# Designing a minibinder against a cupin domain-containing protein

The target is a cupin domain-containing protein from unclassified Alphaproteobacteria.

Target sequence: MKGVKDSSGLYEVERRAYHAARPGFRIAELQISPTQKVPWHYHTNVHDTFYVVTGAIRIFLQGPKEEVRLTAGQTYSVPPKRPHLVTNAGDASAVFLVLQGIGEYDFVPLADARTGERGRKNSDVKKSL

Starting binder sequence: QRERERERERERERMRRMIRREIKLVVSVALSVKDRYRKKNGNKGDTAKSRKYLRRKLKNLAKRIFKEFLKNNGGDDDDEEEEEEEEEEEEQ

Structure prediction before any mutation:
């Protein structure tokens, strides 16, 4: 399954806005509640660079397995084709930017309804989440 | 040979312009978003000095972010800072 160009219908957030959208680069703003998440996915061509505005997020990654916690002002960059999941790491809404580029944007969801179950089998991951 | 070198230089210059434009865009967006979500800290520490400091930190973070993009898109970044410091000194 190829990735989609618009991920807005694939998961719920409290607020979503795009502050720049031009060929090869865009800035997304996301606000997620303590229970909302960006499900497991990767991008074929773009880096995702996260910048936390308020609150805290936790990013889970595969290939290799990694867990990163970010608070306000902190950043983390995810290269193309690296699966990741973004969760709220605190008790209040988290607001963060996702700088996406340089390259053509897509959103490739993993076909996994639970936290990495099918992705684990599909990717032949030796490392557990 | 000389023509290839000039073409490389023009391409580097275009890339520098693009990066500088994107850095300014990131800073502008981040400041705008932080202003909207200032509710937790109110305007605590909202002075000309604190805004200047925050703007400088955001600019430096944006530079680091775009360095990573350049590494993946075939460019080394070797001229990242000259003019921004002058502009920051004059913003007051």
């Amino acid at each position: 399954m190829k990735g989609v160009k618009d991920s807005s219908g694939l998961y719920e957030v409290e607020r979503r806005a795009y502050h720049a959208a031009r060929p090869g680069f865009r800035i997304a703003e996301l606000q997620i509640s303590p229970t909302q998440k960006v499900p497991w996915h990767y991008h074929t061509n773009v880096h995702d660079t996260f910048y936390v505005v308020t609150g805290a997020i936790r990013i889970f990654l595969q290939g290799p397995k990694e867990e990163v916690r970010l608070t306000a002002g902190q950043t983390y960059s995810v290269p193309p084709k690296r699966p990741h999941l973004v969760t709220n790491a605190g008790d209040a809404s988290a607001v963060f930017l996702v700088l996406q580029g340089i390259g053509e944007y897509d959103f490739v969801p993993l076909a996994d309804a639970r936290t990495g179950e099918r992705g684990r089998k599909n990717s032949d991951v030796k490392k557990s989440l | 040979q000389r023509e290839r070198e000039r073409e490389r230089e023009r391409e580097r210059e275009r890339m520098r312009r693009m990066i500088r434009r994107e850095i300014k865009l990131v800073v502008s967006v981040a400041l705008s978003v932080k202003d909207r979500y200032r509710k937790k800290n109110g305007n605590k520490g909202d002075t000309a000095k604190s805004r200047k400091y925050l703007r400088r930190k955001l600019k430096n973070l944006a530079k680091r972010i775009f360095k990573e993009f350049l590494k993946n898109n075939g460019g080394d970044d070797d001229d990242e800072e000259e003019e921004e410091e002058e502009e920051e000194e004059e913003e007051q």

All structures and outcomes here are computational predictions, judged at the binding interface, rather than measurements.

## 1. E22R, L25Y and V33E

What happens when the binder's first helix takes E22R, L25Y and V33E? Predicted affinity decreases sharply, so the starting design stays.

Originally, binder E22 forms a salt bridge with target R22, L25 rests against target A20 and I27, and V33 meets target H19, E29 and V53. The variant cannot be placed reliably. Repulsion is a plausible cause, since arginine would face target R22 and glutamate would face target E29, but the larger tyrosine may also fit poorly.

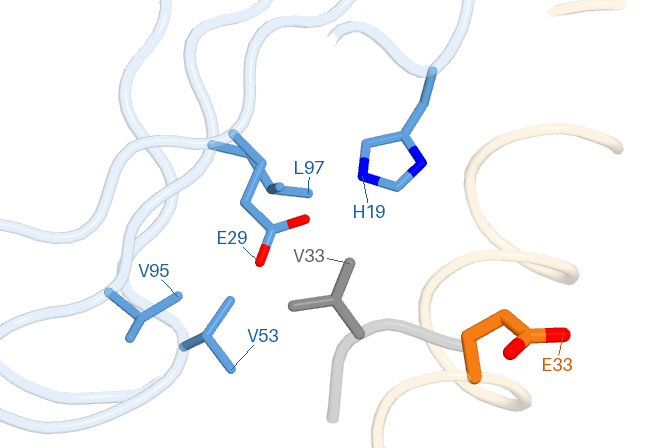
V33E laid onto the earlier pose, with the old side chain gray, the new one orange, and target H19, E29 and V53 among the blue residues. Throughout, dashed lines are the polar contacts of just the one model drawn; the discussion ignores those that don't recur across predictions.

## 2. E22Q, V26Y and K34Y

How does the same helix respond to E22Q, V26Y and K34Y? Its predicted affinity decreases, and the starting design remains.

Glutamine gives up the charge that pairs with target R22. The tyrosines replace binder V26, which touches target L99, and K34, which touches target V53. Their rings may crowd the interface, though this variant's placement is too uncertain to tell.

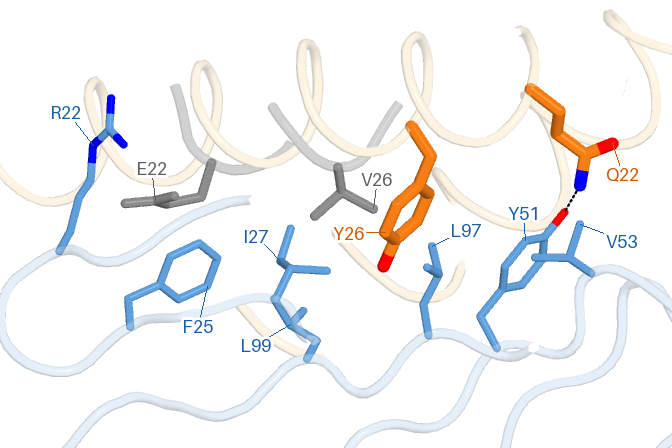
V26Y and E22Q, shown with target R22, F25, Y51 and L99.

## 3. N43G

Does N43G, in a binder loop, make a difference? Predicted affinity is essentially unchanged, and the substitution is not kept.

Neither asparagine nor glycine consistently reaches the target. Elsewhere, binder Y37 gains a contact with target T54, to no evident benefit.

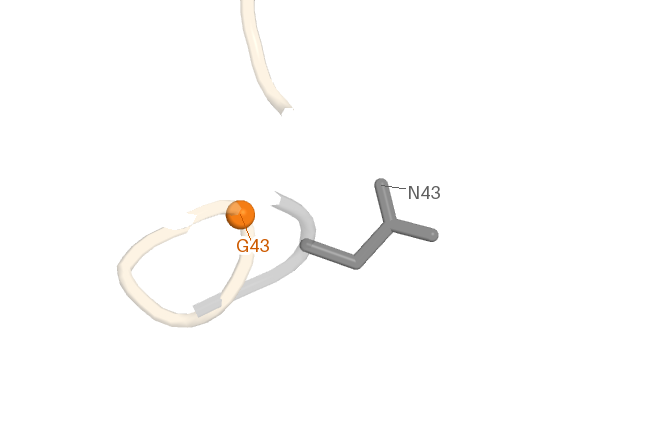
N43G, with no target residue close enough to draw.

## 4. I19M, E22F and E68T

What about I19M and E22F in the first helix, with E68T in the second? Predicted affinity increases, making this the best design so far.

Binder F22 loses the salt bridge to target R22 but lies against target F25, a natural partner for an aromatic ring. Binder T68 settles against target H47, which glutamate only grazed, while M19 has no consistent partner. Replacing two charges with better packing may explain the gain, although no single substitution can take the credit.

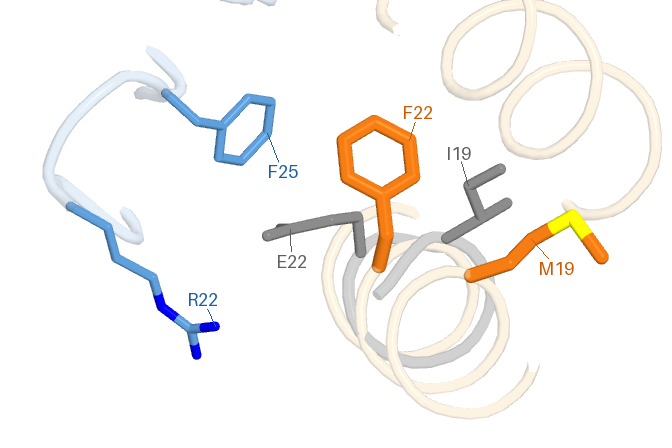
E22F and I19M, shown with target R22 and F25.

## 5. V26A

What does trimming a first-helix side chain with V26A do? It increases predicted affinity and is carried forward.

Valine touches target F25 and L99, whereas alanine reaches only L99. Binder M18 now meets target G24, F25 and I102, although binder L25 leaves target A20 and binder L58 leaves target Y51. The smaller residue probably lets the helix seat differently, which also fits the decrease in the variant containing V26Y.

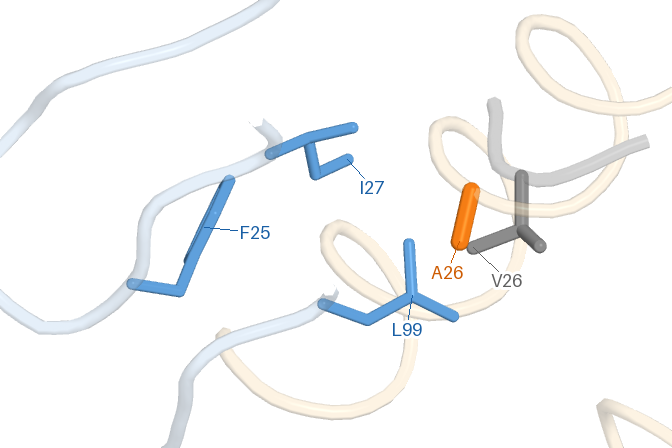
V26A, shown with target F25, I27 and L99.

## 6. K34S and R36F

How does removing two positive charges from the first helix, through K34S and R36F, turn out? Predicted affinity increases, and both substitutions join the best design so far.

Binder K34 only brushes target Y51 and V53, but S34 makes a hydrogen bond to Y51. Binder R36 has a salt bridge with target E29 yet sits near the like charge of target R15. F36 engages neither, nor anything else consistently. The gain may come from the new bond, relief of repulsion, or both.

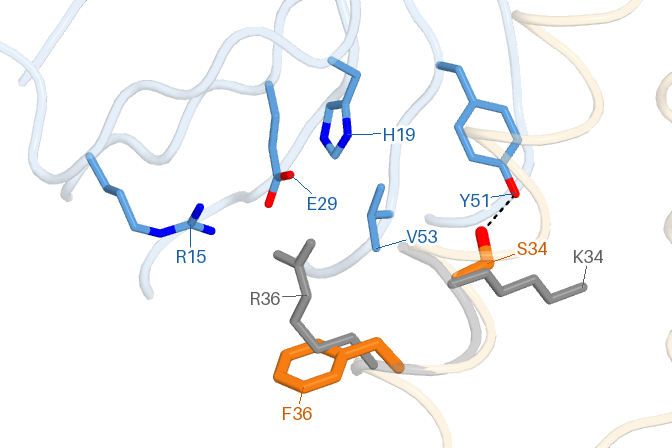
K34S and R36F, shown with target R15, E29, Y51 and V53.

## 7. A30I, R64E and T68N

What follows from A30I in the first helix, plus R64E and T68N in the second? Predicted affinity holds about level, and none is adopted.

Binder I30 keeps alanine's contact with target Y51 and adds L97. However, the hydrogen bonds from binder R64 to target S77 and from binder S34 to target Y51 disappear. Binder N68 retains target H47 but loses P80. Gains and losses may roughly cancel.

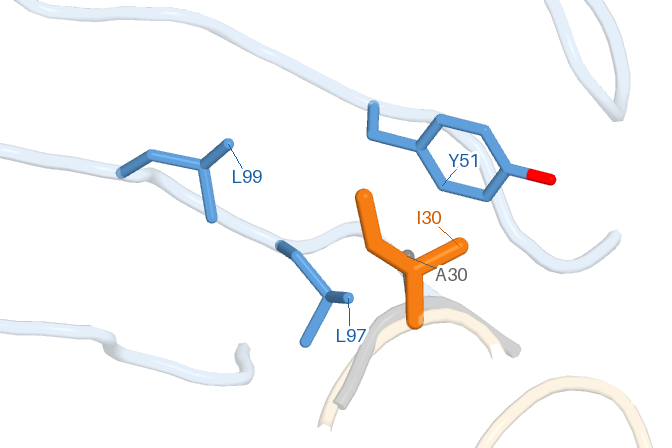
A30I, shown with target Y51, L97 and L99.

## 8. L25V, V33L and I65F

What if L25V, V33L and I65F reshape hydrophobic side chains on both helices? There is a large decrease in predicted affinity, and the variant is dropped.

Binder V25 still touches target I27, and L33 extends beyond target V53 to E29 and L97. Binder F65 keeps target H47 and G101 but loses I102, while binder V29 parts from target I27. Shape seems to matter even when hydrophobic character is preserved, though the substitution responsible is unclear.

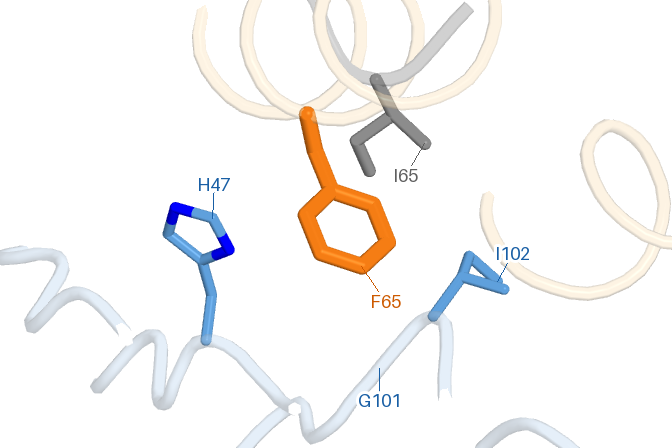
I65F, with the old binder laid onto the new pose beside target H47, G101 and I102.

## 9. M18W and Y37N

How do M18W and Y37N, both in the first helix, fare? Predicted affinity decreases steeply, so neither is kept.

In the best design so far, binder M18 nestles against target G24, F25 and I102. Binder Y37 hydrogen-bonds to target R15 and E29 while covering V53, T54 and V95. The variant has no dependable modelled position. Asparagine is probably too short to replace the tyrosine, and rigid tryptophan may not fit where flexible methionine does.

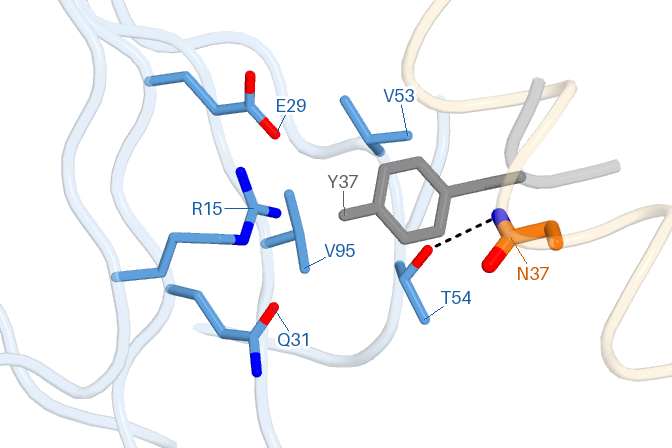
Y37N, shown with target R15, E29, V53, T54 and V95.

## 10. N72H

What is the effect of N72H, late in the second helix? Predicted affinity decreases, and asparagine stays.

Neither residue holds a lasting target contact in this comparison, so any explanation is indirect. Binder R64, I65 and T68 lose target S77, I102 and P80 respectively, suggesting that this stretch of helix sits less well.

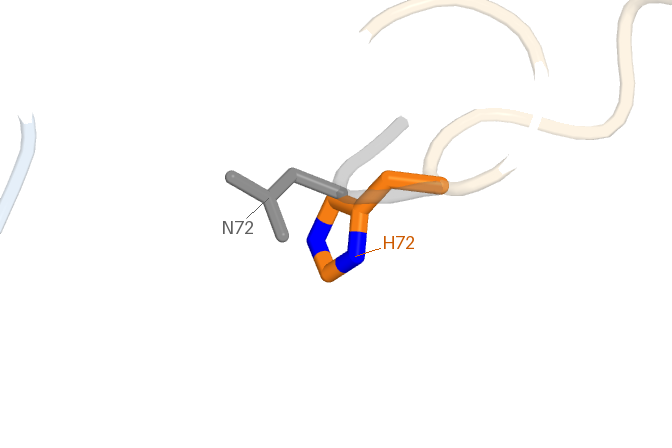
N72H, with no target residue near enough to show.

## 11. M15V and S34L

Where do the first-helix substitutions M15V and S34L lead? They decrease predicted affinity greatly and are discarded.

Beforehand, binder M15 touches target I102 and binder S34 hydrogen-bonds to target Y51. Leucine's side chain cannot make that bond and needs more room, while valine has less reach than methionine. Either could contribute, but the variant's placement is unreliable.

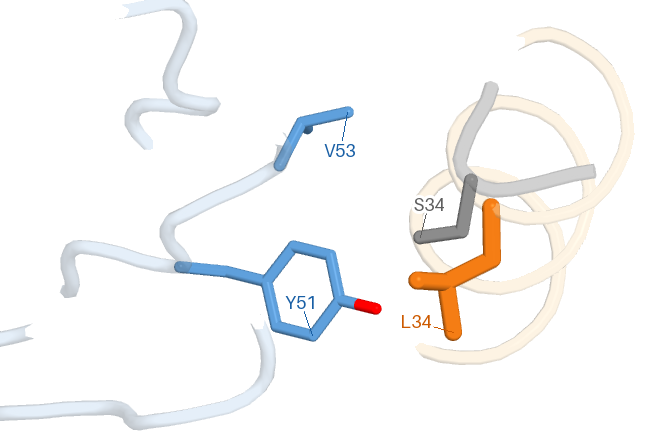
S34L laid onto the earlier pose, with target Y51 and V53.

## 12. R38I

What comes of R38I, which makes a charged first-helix position hydrophobic? Predicted affinity decreases sharply, so arginine remains.

Neither side chain consistently touches the target. Elsewhere, binder L58 loses target L99 and binder I65 loses target H47, while other contacts form. These exchanges do not readily explain so large an effect.

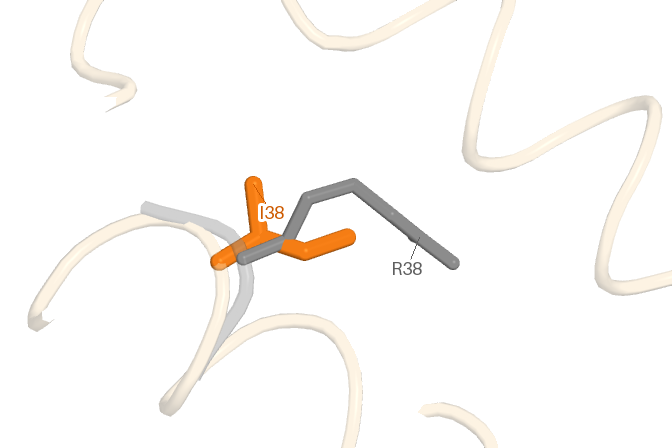
R38I, with no target residue within drawing range.

## 13. M15L, F22Q and R64K

How does the binder take M15L and F22Q in the first helix, with R64K in the second? A large decrease in predicted affinity rules this variant out.

By now, binder F22 contacts target F25, I27, L99, Q100, G101 and I102. Glutamine retains only F25 and I102, and the binder shifts on the target. Binder L15 merely grazes target I102, and K64 lacks arginine's hydrogen bond to target S77. Losing the ring from this largely nonpolar patch is a likely cause, though it is not tested alone.

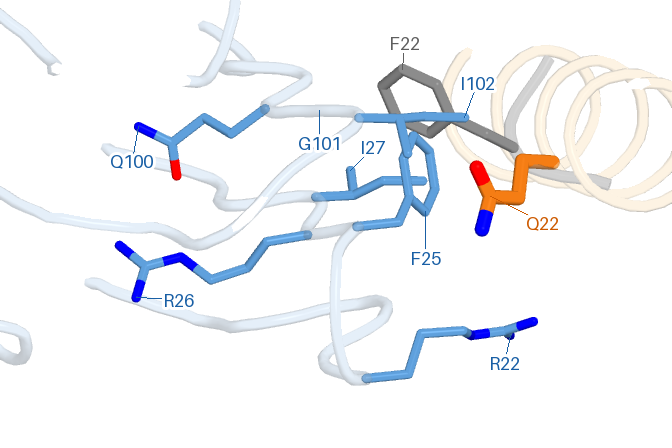
F22Q, shown with target F25, I27, Q100, G101 and I102.

## 14. R21E, L58M and G75L

What results from R21E in the first helix, L58M in the second and G75L in a loop? Predicted affinity increases, and all three are carried forward.

Binder R21 sits near the like charge of target R22. E21 instead forms a salt bridge with it and also leans against target F25. Binder M58 has less contact with target L99 than leucine did, and L75 has no regular partner. The charge reversal is the most plausible contributor, but new contacts from binder M19 and F66 to target I102 may help too.

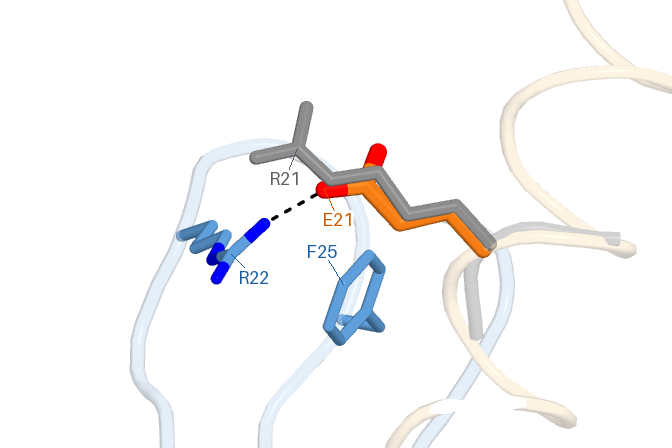
R21E, shown with target R22 and F25.

## 15. E21N, Y37H and L54V

What do E21N and Y37H in the first helix do alongside L54V in the second? Together they decrease predicted affinity, leaving the best design so far in place.

Binder N21 loses both target R22 and F25. Binder H37 hydrogen-bonds to target R15 and E29 and still meets V53 and V95, but no longer T54. The shorter binder V54 scarcely reaches target Y51. The lost salt bridge and packing apparently outweigh the added bond to target E29.

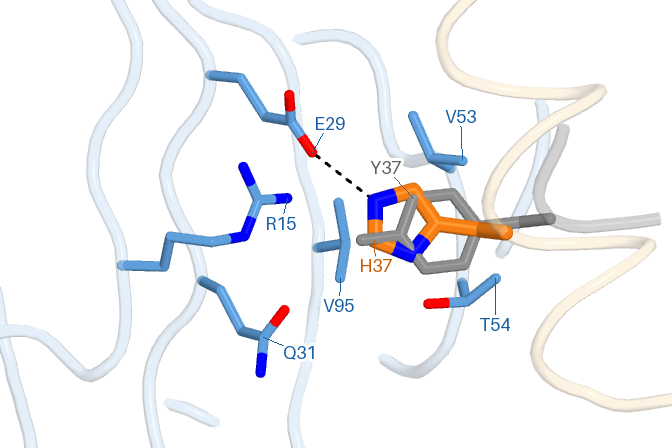
Y37H, shown with target R15, E29, V53, T54 and V95.

## 16. I65L

Does moving a side-chain branch with I65L, in the second helix, matter? Predicted affinity decreases, so isoleucine is retained.

Binder I65 rests against target H47, whereas leucine meets target L99. Binder L54, K57 and F66 also lose target Y51, T75 and I102 respectively. Binder N72 gains a hydrogen bond to target H47, but the rearranged helix seems to fit less well overall.

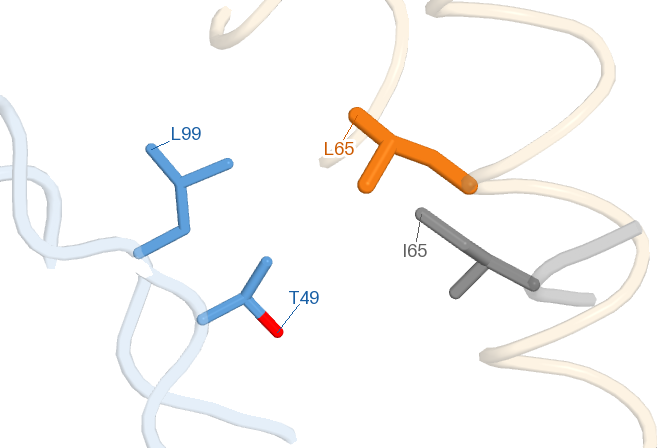
I65L, with the old binder laid onto the new pose beside target T49 and L99.

## The best design and what the target favors

Variant 14 is the best overall, with a large increase in predicted affinity over the start. It carries I19M, R21E, E22F, V26A, K34S, R36F, L58M, E68T and G75L.

Final binder sequence: QRERERERERERERMRRMMREFIKLAVSVALSVSDFYRKKNGNKGDTAKSRKYLRRKMKNLAKRIFKTFLKNNGLDDDDEEEEEEEEEEEEQ

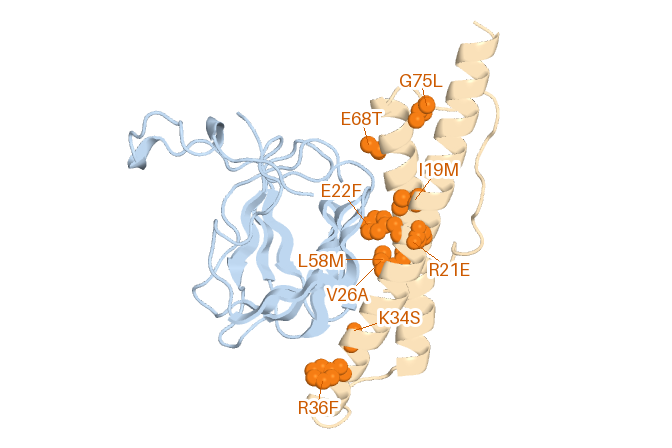
The final complex, with the target pale blue, the binder pale orange and side chains that differ from the start as orange spheres.

The predictions favor a first helix that lays closely fitted hydrophobic side chains across the target's strands. Binder F22 supplies an aromatic ring to the patch around target F25, I27, L99 and I102, supported by binder M18, L25 and V29. Position 26 favors a small alanine, while binder A30 and V33 cover target Y51 and V53.

Polar groups are favored where they have partners: binder E21 opposite target R22, a small hydroxyl at binder position 34 near target Y51, and binder Y37 bonding to target R15 while covering V53 and V95. On the second helix, the preferred arrangement has L54 against target Y51, I65 and T68 against target H47, and F66 and F69 against target I102.

The predictions argue against like charges facing target R15, R22 or E29, bulky residues at binder positions 26 and 34, and smaller replacements for F22 or Y37, though much of this evidence comes from combined substitutions. They also favor keeping binder R38 and N72, where single substitutions decrease predicted affinity even without a direct target contact.